A tryptophan on a helix near the C terminus marks this site on the target, a DUF1795 domain-containing protein. Nonpolar strand residues lie beside it, and several acidic side chains surround the patch. The binder is a nanobody, numbered sequentially along its chain, as is the target. Every structure and binding effect here is computed, not measured.

Target: MHNPEIEFTLSEHRDARFRLPIPQDWEMDTSGSDKGVFIYMGSEAWGSSRFRPNIVVIQRAYDYRHDNDEDFYREILATDAGLADQLAEYRNIHLSWDTLGEDSAAVLRVSSYRNEEGTPLMLYQWNALRSGLEVNFAITFPTADYSVWADLAYAWAKDFEWTV

Starting nanobody: ELQLVESGGGLVQAGGSLTVSCAASGFILSRYLMGWSRQAPGKERELVAYILGAEYIKYEDTVKGRFTISRDNAKNTLYLQMNSLKPEDTAMYYCARLRLVNGKASYWGQGTQVTVSG

This is the structural model for those sequences.
Amino acid sequence: MHNPEIEFTLSEHRDARFRLPIPQDWEMDTSGSDKGVFIYMGSEAWGSSRFRPNIVVIQRAYDYRHDNDEDFYREILATDAGLADQLAEYRNIHLSWDTLGEDSAAVLRVSSYRNEEGTPLMLYQWNALRSGLEVNFAITFPTADYSVWADLAYAWAKDFEWTV
Amino acid sequence: ELQLVESGGGLVQAGGSLTVSCAASGFILSRYLMGWSRQAPGKERELVAYILGAEYIKYEDTVKGRFTISRDNAKNTLYLQMNSLKPEDTAMYYCARLRLVNGKASYWGQGTQVTVSG
Repeated sequence: MHNPEIEFTLSEHRDARFRLPIPQDWEMDTSGSDKGVFIYMGSEAWGSSRFRPNIVVIQRAYDYRHDNDEDFYREILATDAGLADQLAEYRNIHLSWDTLGEDSAAVLRVSSYRNEEGTPLMLYQWNALRSGLEVNFAITFPTADYSVWADLAYAWAKDFEWTV
Repeated sequence: ELQLVESGGGLVQAGGSLTVSCAASGFILSRYLMGWSRQAPGKERELVAYILGAEYIKYEDTVKGRFTISRDNAKNTLYLQMNSLKPEDTAMYYCARLRLVNGKASYWGQGTQVTVSG
């Protein structure tokens, strides 16, 4: 059981159209920021395994390809096949509407898979459209740490801040 | 519509116990960092306790061991059980939805008064 007394600060980057609360002991990798990729890596102190929990934000320009929210939902559901092809023991647990940040509608996918080291992982992905951008906000953590992470993942997504 | 409605405040003797409640509507309470703050007359509001999930719970030092924060997800309700009350605990108690950054409140309830006579 982990109960950190870690202070969150807002992480900012000139290429990001968002701000994200990040604990002080996490490492940030913005080497892909010109391609819209932002990676935040936790320490093993945030879990009970050697796997480092992490957040990946992918932001890209979004050409409008749908007339309504239901088309976007179906587009996100359709990506399941690609994940199942790439990830060992992949399972979509559920897909639902939620929010990313205060008020932006998002398609939430909760899934599980096993990495190459055999670690069972949870994957929470919020997929949202706003101001001509598509953002995938993804949190990965070991299934063994579910009691720590399940509510935290939601709280983190709610405190994601859009700057557009 | 988002609302936080506190209840359960009142007058209690020193050494007594009281539970205050906060009913949340318009959002799923378990998906946010939630807390109780209090404001004594002439003092600034202070965070007393907060909770996220089953395992992320923290108390201000002067209430630790006496107060218990909890929630009932089925009722979307936050609680603060206060035992061994002291006159210094007299304050307006506010339910708050908190940000992860700095624990700053994004929403407050209207408060419920707790008065400890001594």

At the outset, CDR1 and CDR2 lie against the target helix spanning Ser147 to Asp159, while CDR3 reaches from that helix to the target's Phe8, Thr9, Leu10 and Pro21. This design is the current lead.

The first mutant has lysine in place of Leu52 in CDR2 and tyrosine in place of Leu100 in CDR3. According to the structural model, the pair greatly decreases binding. Leu52 rests on the target's Asp151, Leu152 and Ala155, and Leu100 sits among its Phe8, Ala155, Trp156 and Asp159. The mutant cannot be placed reliably. A charge or a bulky ring may suit these largely nonpolar spots poorly, but the two effects cannot be separated.

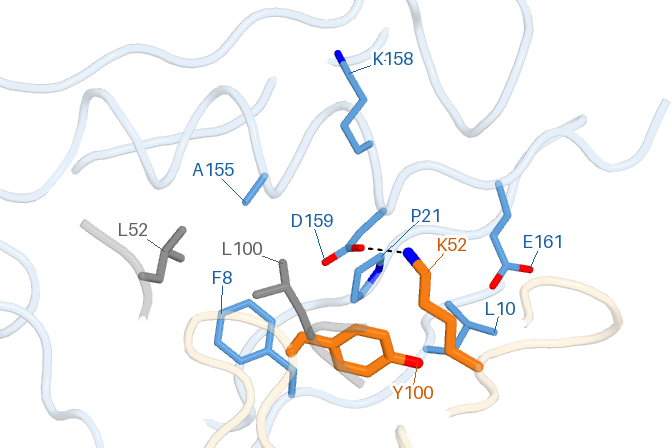
Tyrosine for Leu100 and lysine for Leu52, with old side chains gray, new ones orange, and target residues including Phe8, Ala155 and Asp159 blue. Each close-up shows one of several predicted models, with close polar atoms joined by dashes; the description keeps to bonds found in a majority of the models.

Next come valine in place of Ala54, asparagine in place of Glu55 and histidine in place of Lys58 in CDR2, with lysine in place of Tyr107 in CDR3. What they produce is essentially unaltered predicted binding. Val54 picks up the target's Ser147, while Asn55 keeps Val148 but leaves Met1. Lys58's salt bridge to target Glu5 and Tyr107's hydrogen bond to target Glu102 disappear, suggesting that neither is indispensable. The lead stays.

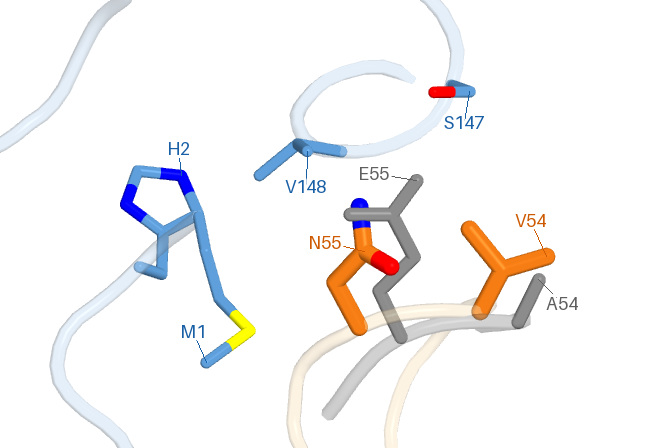
Asparagine for Glu55 and valine for Ala54, beside target Met1, Ser147 and Val148.

Arginine in place of Ser30, in CDR1, is probably a neutral change in the model. One might expect a salt bridge with the target's Asp151, but arginine only grazes it, as serine does, and is not kept.

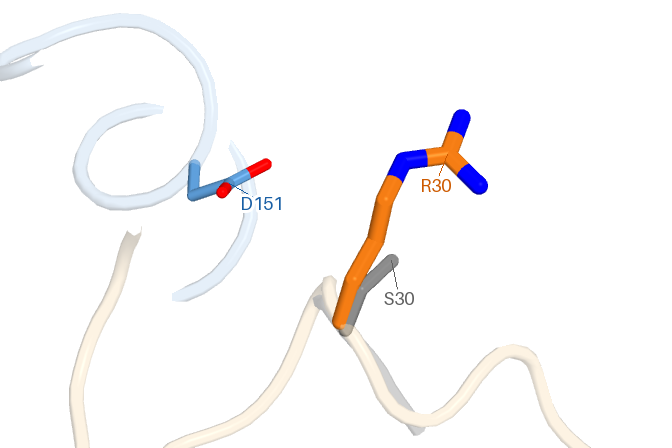
Arginine for Ser30, with target Asp151.

With isoleucine in place of Leu33 in CDR1 and tyrosine in place of Glu55, the binder's predicted hold loosens. Position 33 loses its faint touch on target Ala155. Tyr55 leaves the target's Met1 but lies against Val148 and hydrogen-bonds to Ser147, and Leu100 gains target Pro21. These contacts do not readily explain the decline.

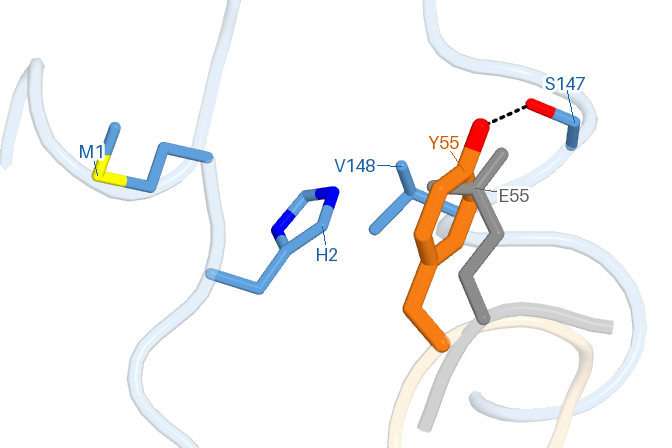
Tyrosine for Glu55, near target Met1, Ser147 and Val148.

For the mutant with tyrosine in place of Arg31 in CDR1 and isoleucine in place of Leu100, affinity is estimated to be lower than the current lead's. Tyr31 still leans on target Tyr154 but loses the hydrogen bond to it and the salt bridge to target Asp98. Ile100 keeps leucine's partners, and the binder's Arg99 and Val101 gain polar contacts with target Asp159. Side-chain shape may be the trouble, at either position.

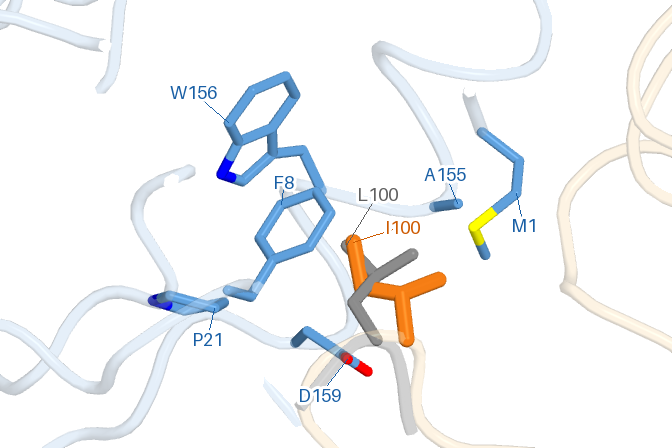
Isoleucine for Leu100, among target Phe8, Ala155, Trp156 and Asp159.

If I had to sum up the prediction for leucine in place of Gly103 in a word, it would be neutral. Neither residue makes lasting contact from this CDR3 position, so the added nonpolar surface seems to have nothing to cover. Glycine stays.

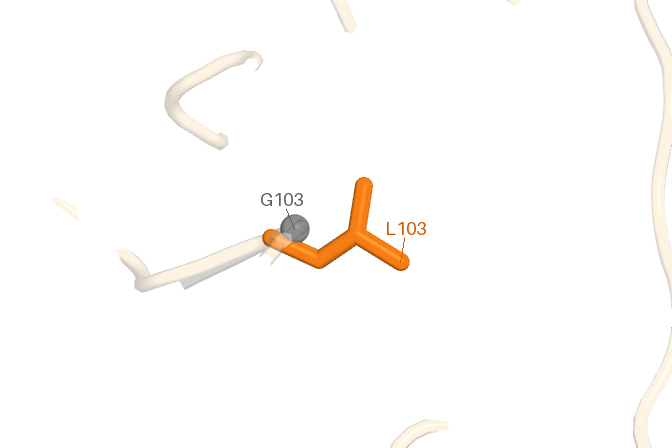
Leucine for Gly103, with no target residue near enough to draw.

Another mutant has threonine in place of Ile28, asparagine in place of Lys58, alanine in place of Val101 and glycine in place of Lys104, touching all three CDRs. In the model, binding falls sharply, and no dependable bound arrangement emerges. In the lead, Ile28 and Lys104 have no stable partners, Lys58 pairs with target Glu5, and Val101 covers the target's Phe8, Thr9, Leu10 and Pro21. Disturbing both contact points together may be too much, though altered loop shape could also contribute.

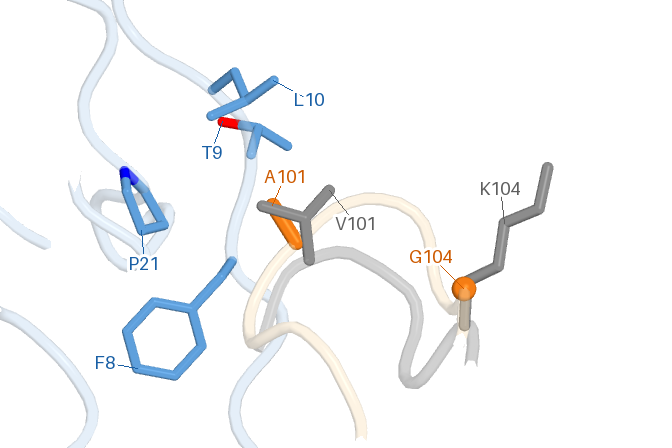
Alanine for Val101 and glycine for Lys104, with target Phe8, Thr9, Leu10 and Pro21.

What serine in place of Arg31 and glycine in place of Arg99 produce is much weaker predicted binding, again without a trustworthy placement. In the lead, these arginines reach from CDR1 to target Asp98 and from CDR3 to target Glu161. Removing both plausibly reduces attraction to an acidic surface, and glycine may also slacken CDR3.

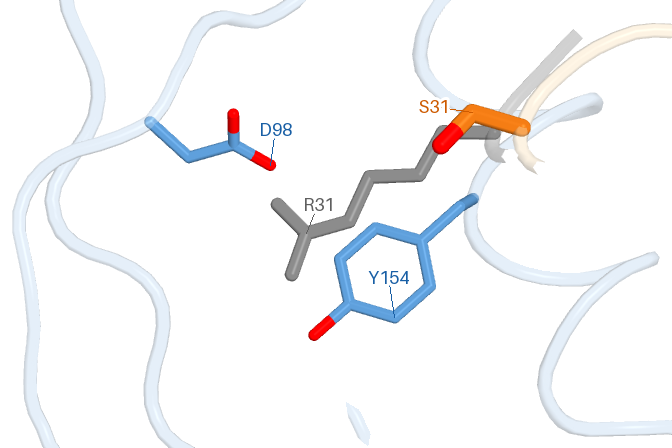
Serine for Arg31, with target Asp98 and Tyr154.

Isoleucine in place of both Arg31 and Tyr32 probably makes a far worse binder, one the model cannot seat with confidence. The original CDR1 pair lies on the target's Tyr154 and Lys158, with a main-chain hydrogen bond from position 31 to target Ala155. Adjacent beta-branched residues may fit poorly so close to the helix.

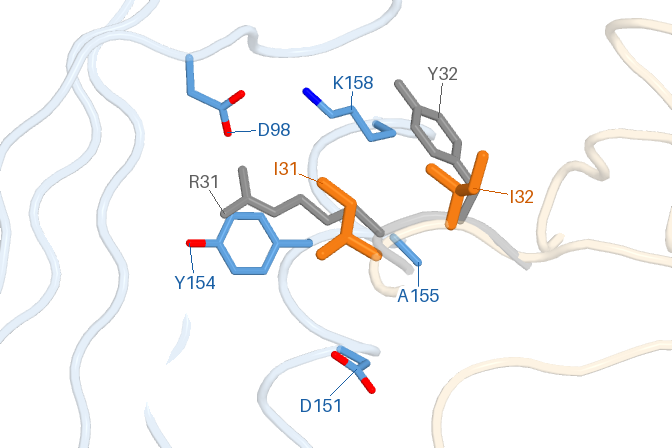
Isoleucines for Arg31 and Tyr32, near target Tyr154, Ala155 and Lys158.

With histidine in place of Arg31, alone on the starting design, the modelled hold tightens. Histidine keeps the packing against target Tyr154 and the main-chain bond to Ala155, while giving up the Asp98 salt bridge and the Tyr154 hydrogen bond. The binder's Arg99 gains a salt bridge to target Asp159. The earlier Tyr31 mutant shows these same changes, so they cannot be the whole explanation; perhaps the compact ring simply fits better. This mutant becomes the current lead.

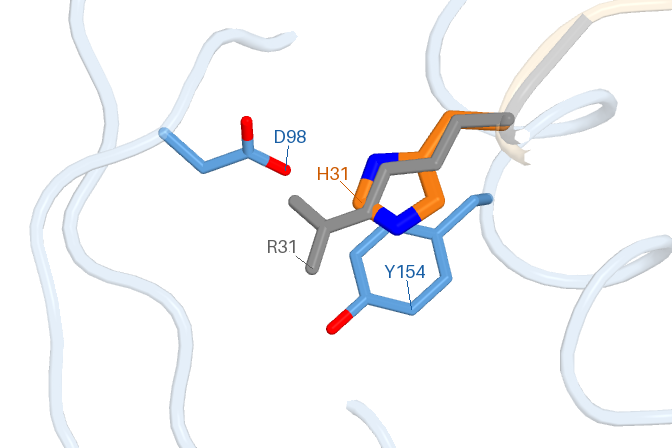
Histidine for Arg31, beside target Asp98 and Tyr154.

CDR2 now takes isoleucine in place of Leu52, serine in place of Gly53, glutamate in place of Ala54 and isoleucine in place of Tyr56. Affinity is estimated to be higher than the current lead's. Ile52 narrows its contacts to target Leu152, and Ile56 joins it there, abandoning tyrosine's packing and hydrogen bond at target Pro4. Ser53 brushes the start of the helix, and Glu54 finds no steady partner. Elsewhere, Glu55 gains target Ser147 and Arg99 lets go of target Asp159. Aliphatic packing around Leu152 may be the benefit, though no single mutation can claim it. All four are carried forward.

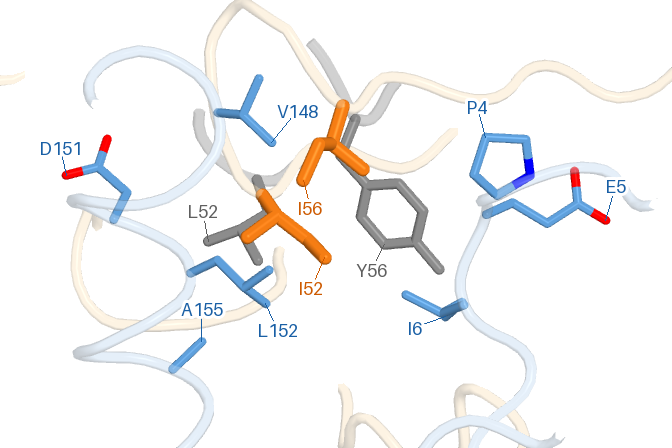
Isoleucines for Tyr56 and Leu52, with target Pro4, Ile6, Val148 and Leu152.

For alanine in place of Val101, the prediction is, in a word, neutral. Of valine's partners on the target, alanine keeps only Leu10, but its backbone gains a hydrogen bond to target Asp159, which may compensate. So this mutation, earlier part of a much weaker predicted binder, is tolerated alone in this background. The lead retains valine.

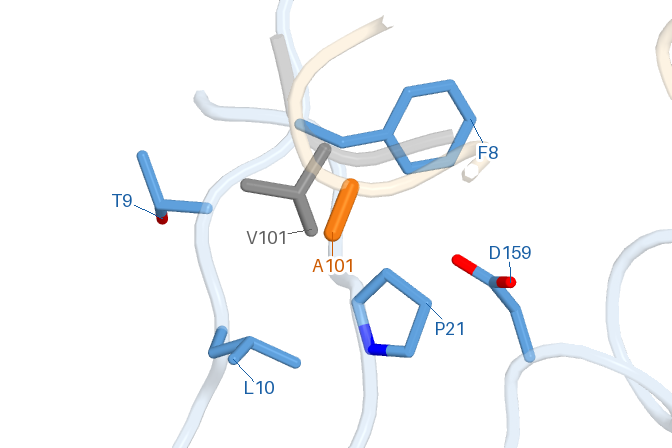
Alanine for Val101, with target Phe8, Leu10, Pro21 and Asp159.

According to the structural model, isoleucine in place of Ser53 together with aspartate in place of Val101 greatly decreases binding. Asp101 still touches the target's Leu10 and Pro21, but brings a negative charge close to its Asp159. Ile53 settles on target Val148, the binder shifts, and Glu55 loses target Ser147 and Val148. Arg99 gains contacts with Asp159, apparently not enough to help. Charge repulsion and crowding in CDR2 are both plausible causes.

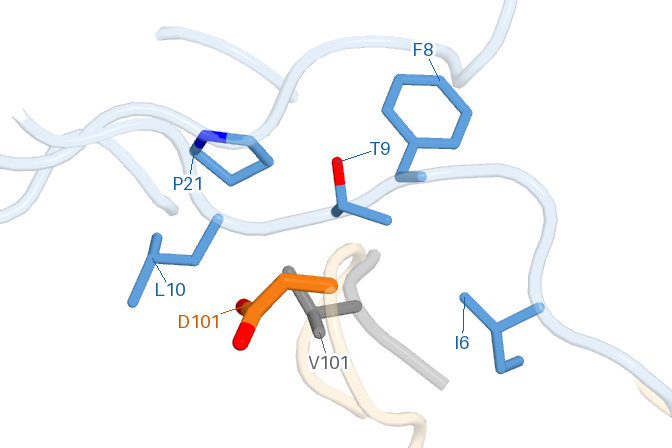
Aspartate for Val101, near target Phe8, Thr9, Leu10 and Pro21.

Arginine in place of His31 and glycine in place of Ser53 restore two starting residues, and the result is weaker predicted binding. Arginine keeps histidine's contacts without recovering the salt bridge to target Asp98. Gly53 no longer brushes the target's Ser147 and Val148, and Glu55 loses Ser147, although Ile52 gains target Asp151 and Ala155. This agrees with the earlier preference for histidine, but leaves serine's share uncertain. The lead is unchanged.

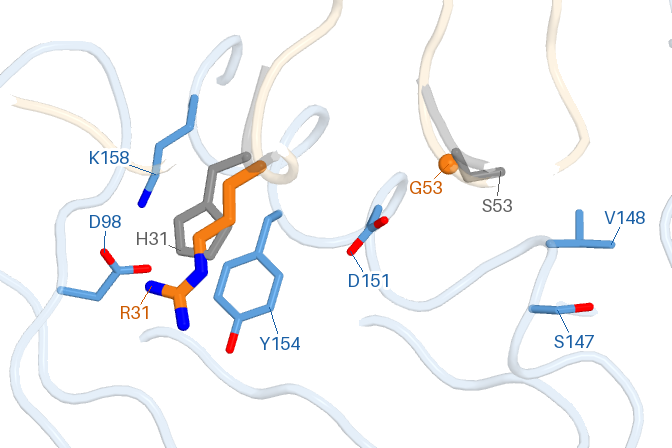
Arginine for His31 and glycine for Ser53, with target Asp98, Ser147, Val148 and Tyr154.

Histidine in place of Leu33 with asparagine in place of Gly103 is, by the model, probably a better binder. His33 only skims target Ala155, as leucine does, and Asn103 has no lasting partner. The new contacts appear in CDR2, where Ser53 now hydrogen-bonds to the backbone of the target's Ser147 and Val148. The effect therefore looks indirect, perhaps through loop positioning, and cannot be assigned to either mutation. Both are kept.

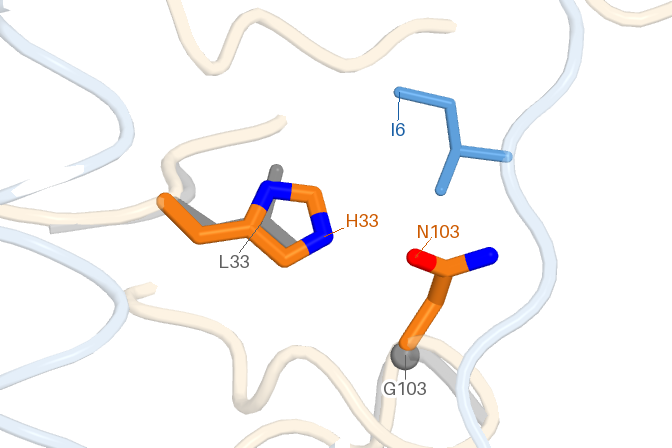
Histidine for Leu33 and asparagine for Gly103, with target Ile6.

That mutant is the best design overall, predicted to bind far better than the start, and with a confidently modelled interface. It carries His31, His33, Ile52, Ser53, Glu54, Ile56 and Asn103.

Final nanobody: ELQLVESGGGLVQAGGSLTVSCAASGFILSHYHMGWSRQAPGKERELVAYIISEEIIKYEDTVKGRFTISRDNAKNTLYLQMNSLKPEDTAMYYCARLRLVNNKASYWGQGTQVTVSG

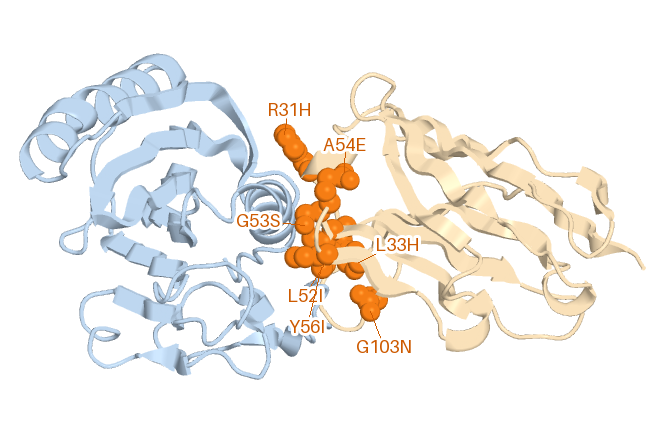
The final complex, with the target pale blue, the binder pale orange and side chains that differ from the start as orange spheres.

For this target, the predictions favor compact nonpolar side chains flanked by positive charge. In CDR3, leucine at 100 fits against the target's Phe8, Pro21 and Trp156 and bonds through its backbone to Asp159, while valine at 101 covers the neighboring strands, with alanine tolerated. In CDR1, they favor histidine at 31 against target Tyr154, with Tyr32 retained on target Lys158. In CDR2, the preferred combination has isoleucine at 52 on target Leu152, isoleucine at 56 on target Ile6 and Val148, and a small hydrogen-bonding serine at 53, seemingly helped by the His33 and Asn103 pair. The binder's Lys58, framework Arg71 and Arg99 meet the target's Glu5, Asp151 and Glu161 respectively, although the Lys58 bridge appears dispensable.

Larger side chains alone bring no predicted gain at 30 or 103. The changes most worth avoiding, each seen only in combination, are charge at 52 with an aromatic ring at 100, bulk at 53 with an acid at 101, isoleucines at both 31 and 32, tiny residues at both 31 and 99, and trimming 28, 58, 101 and 104 at once.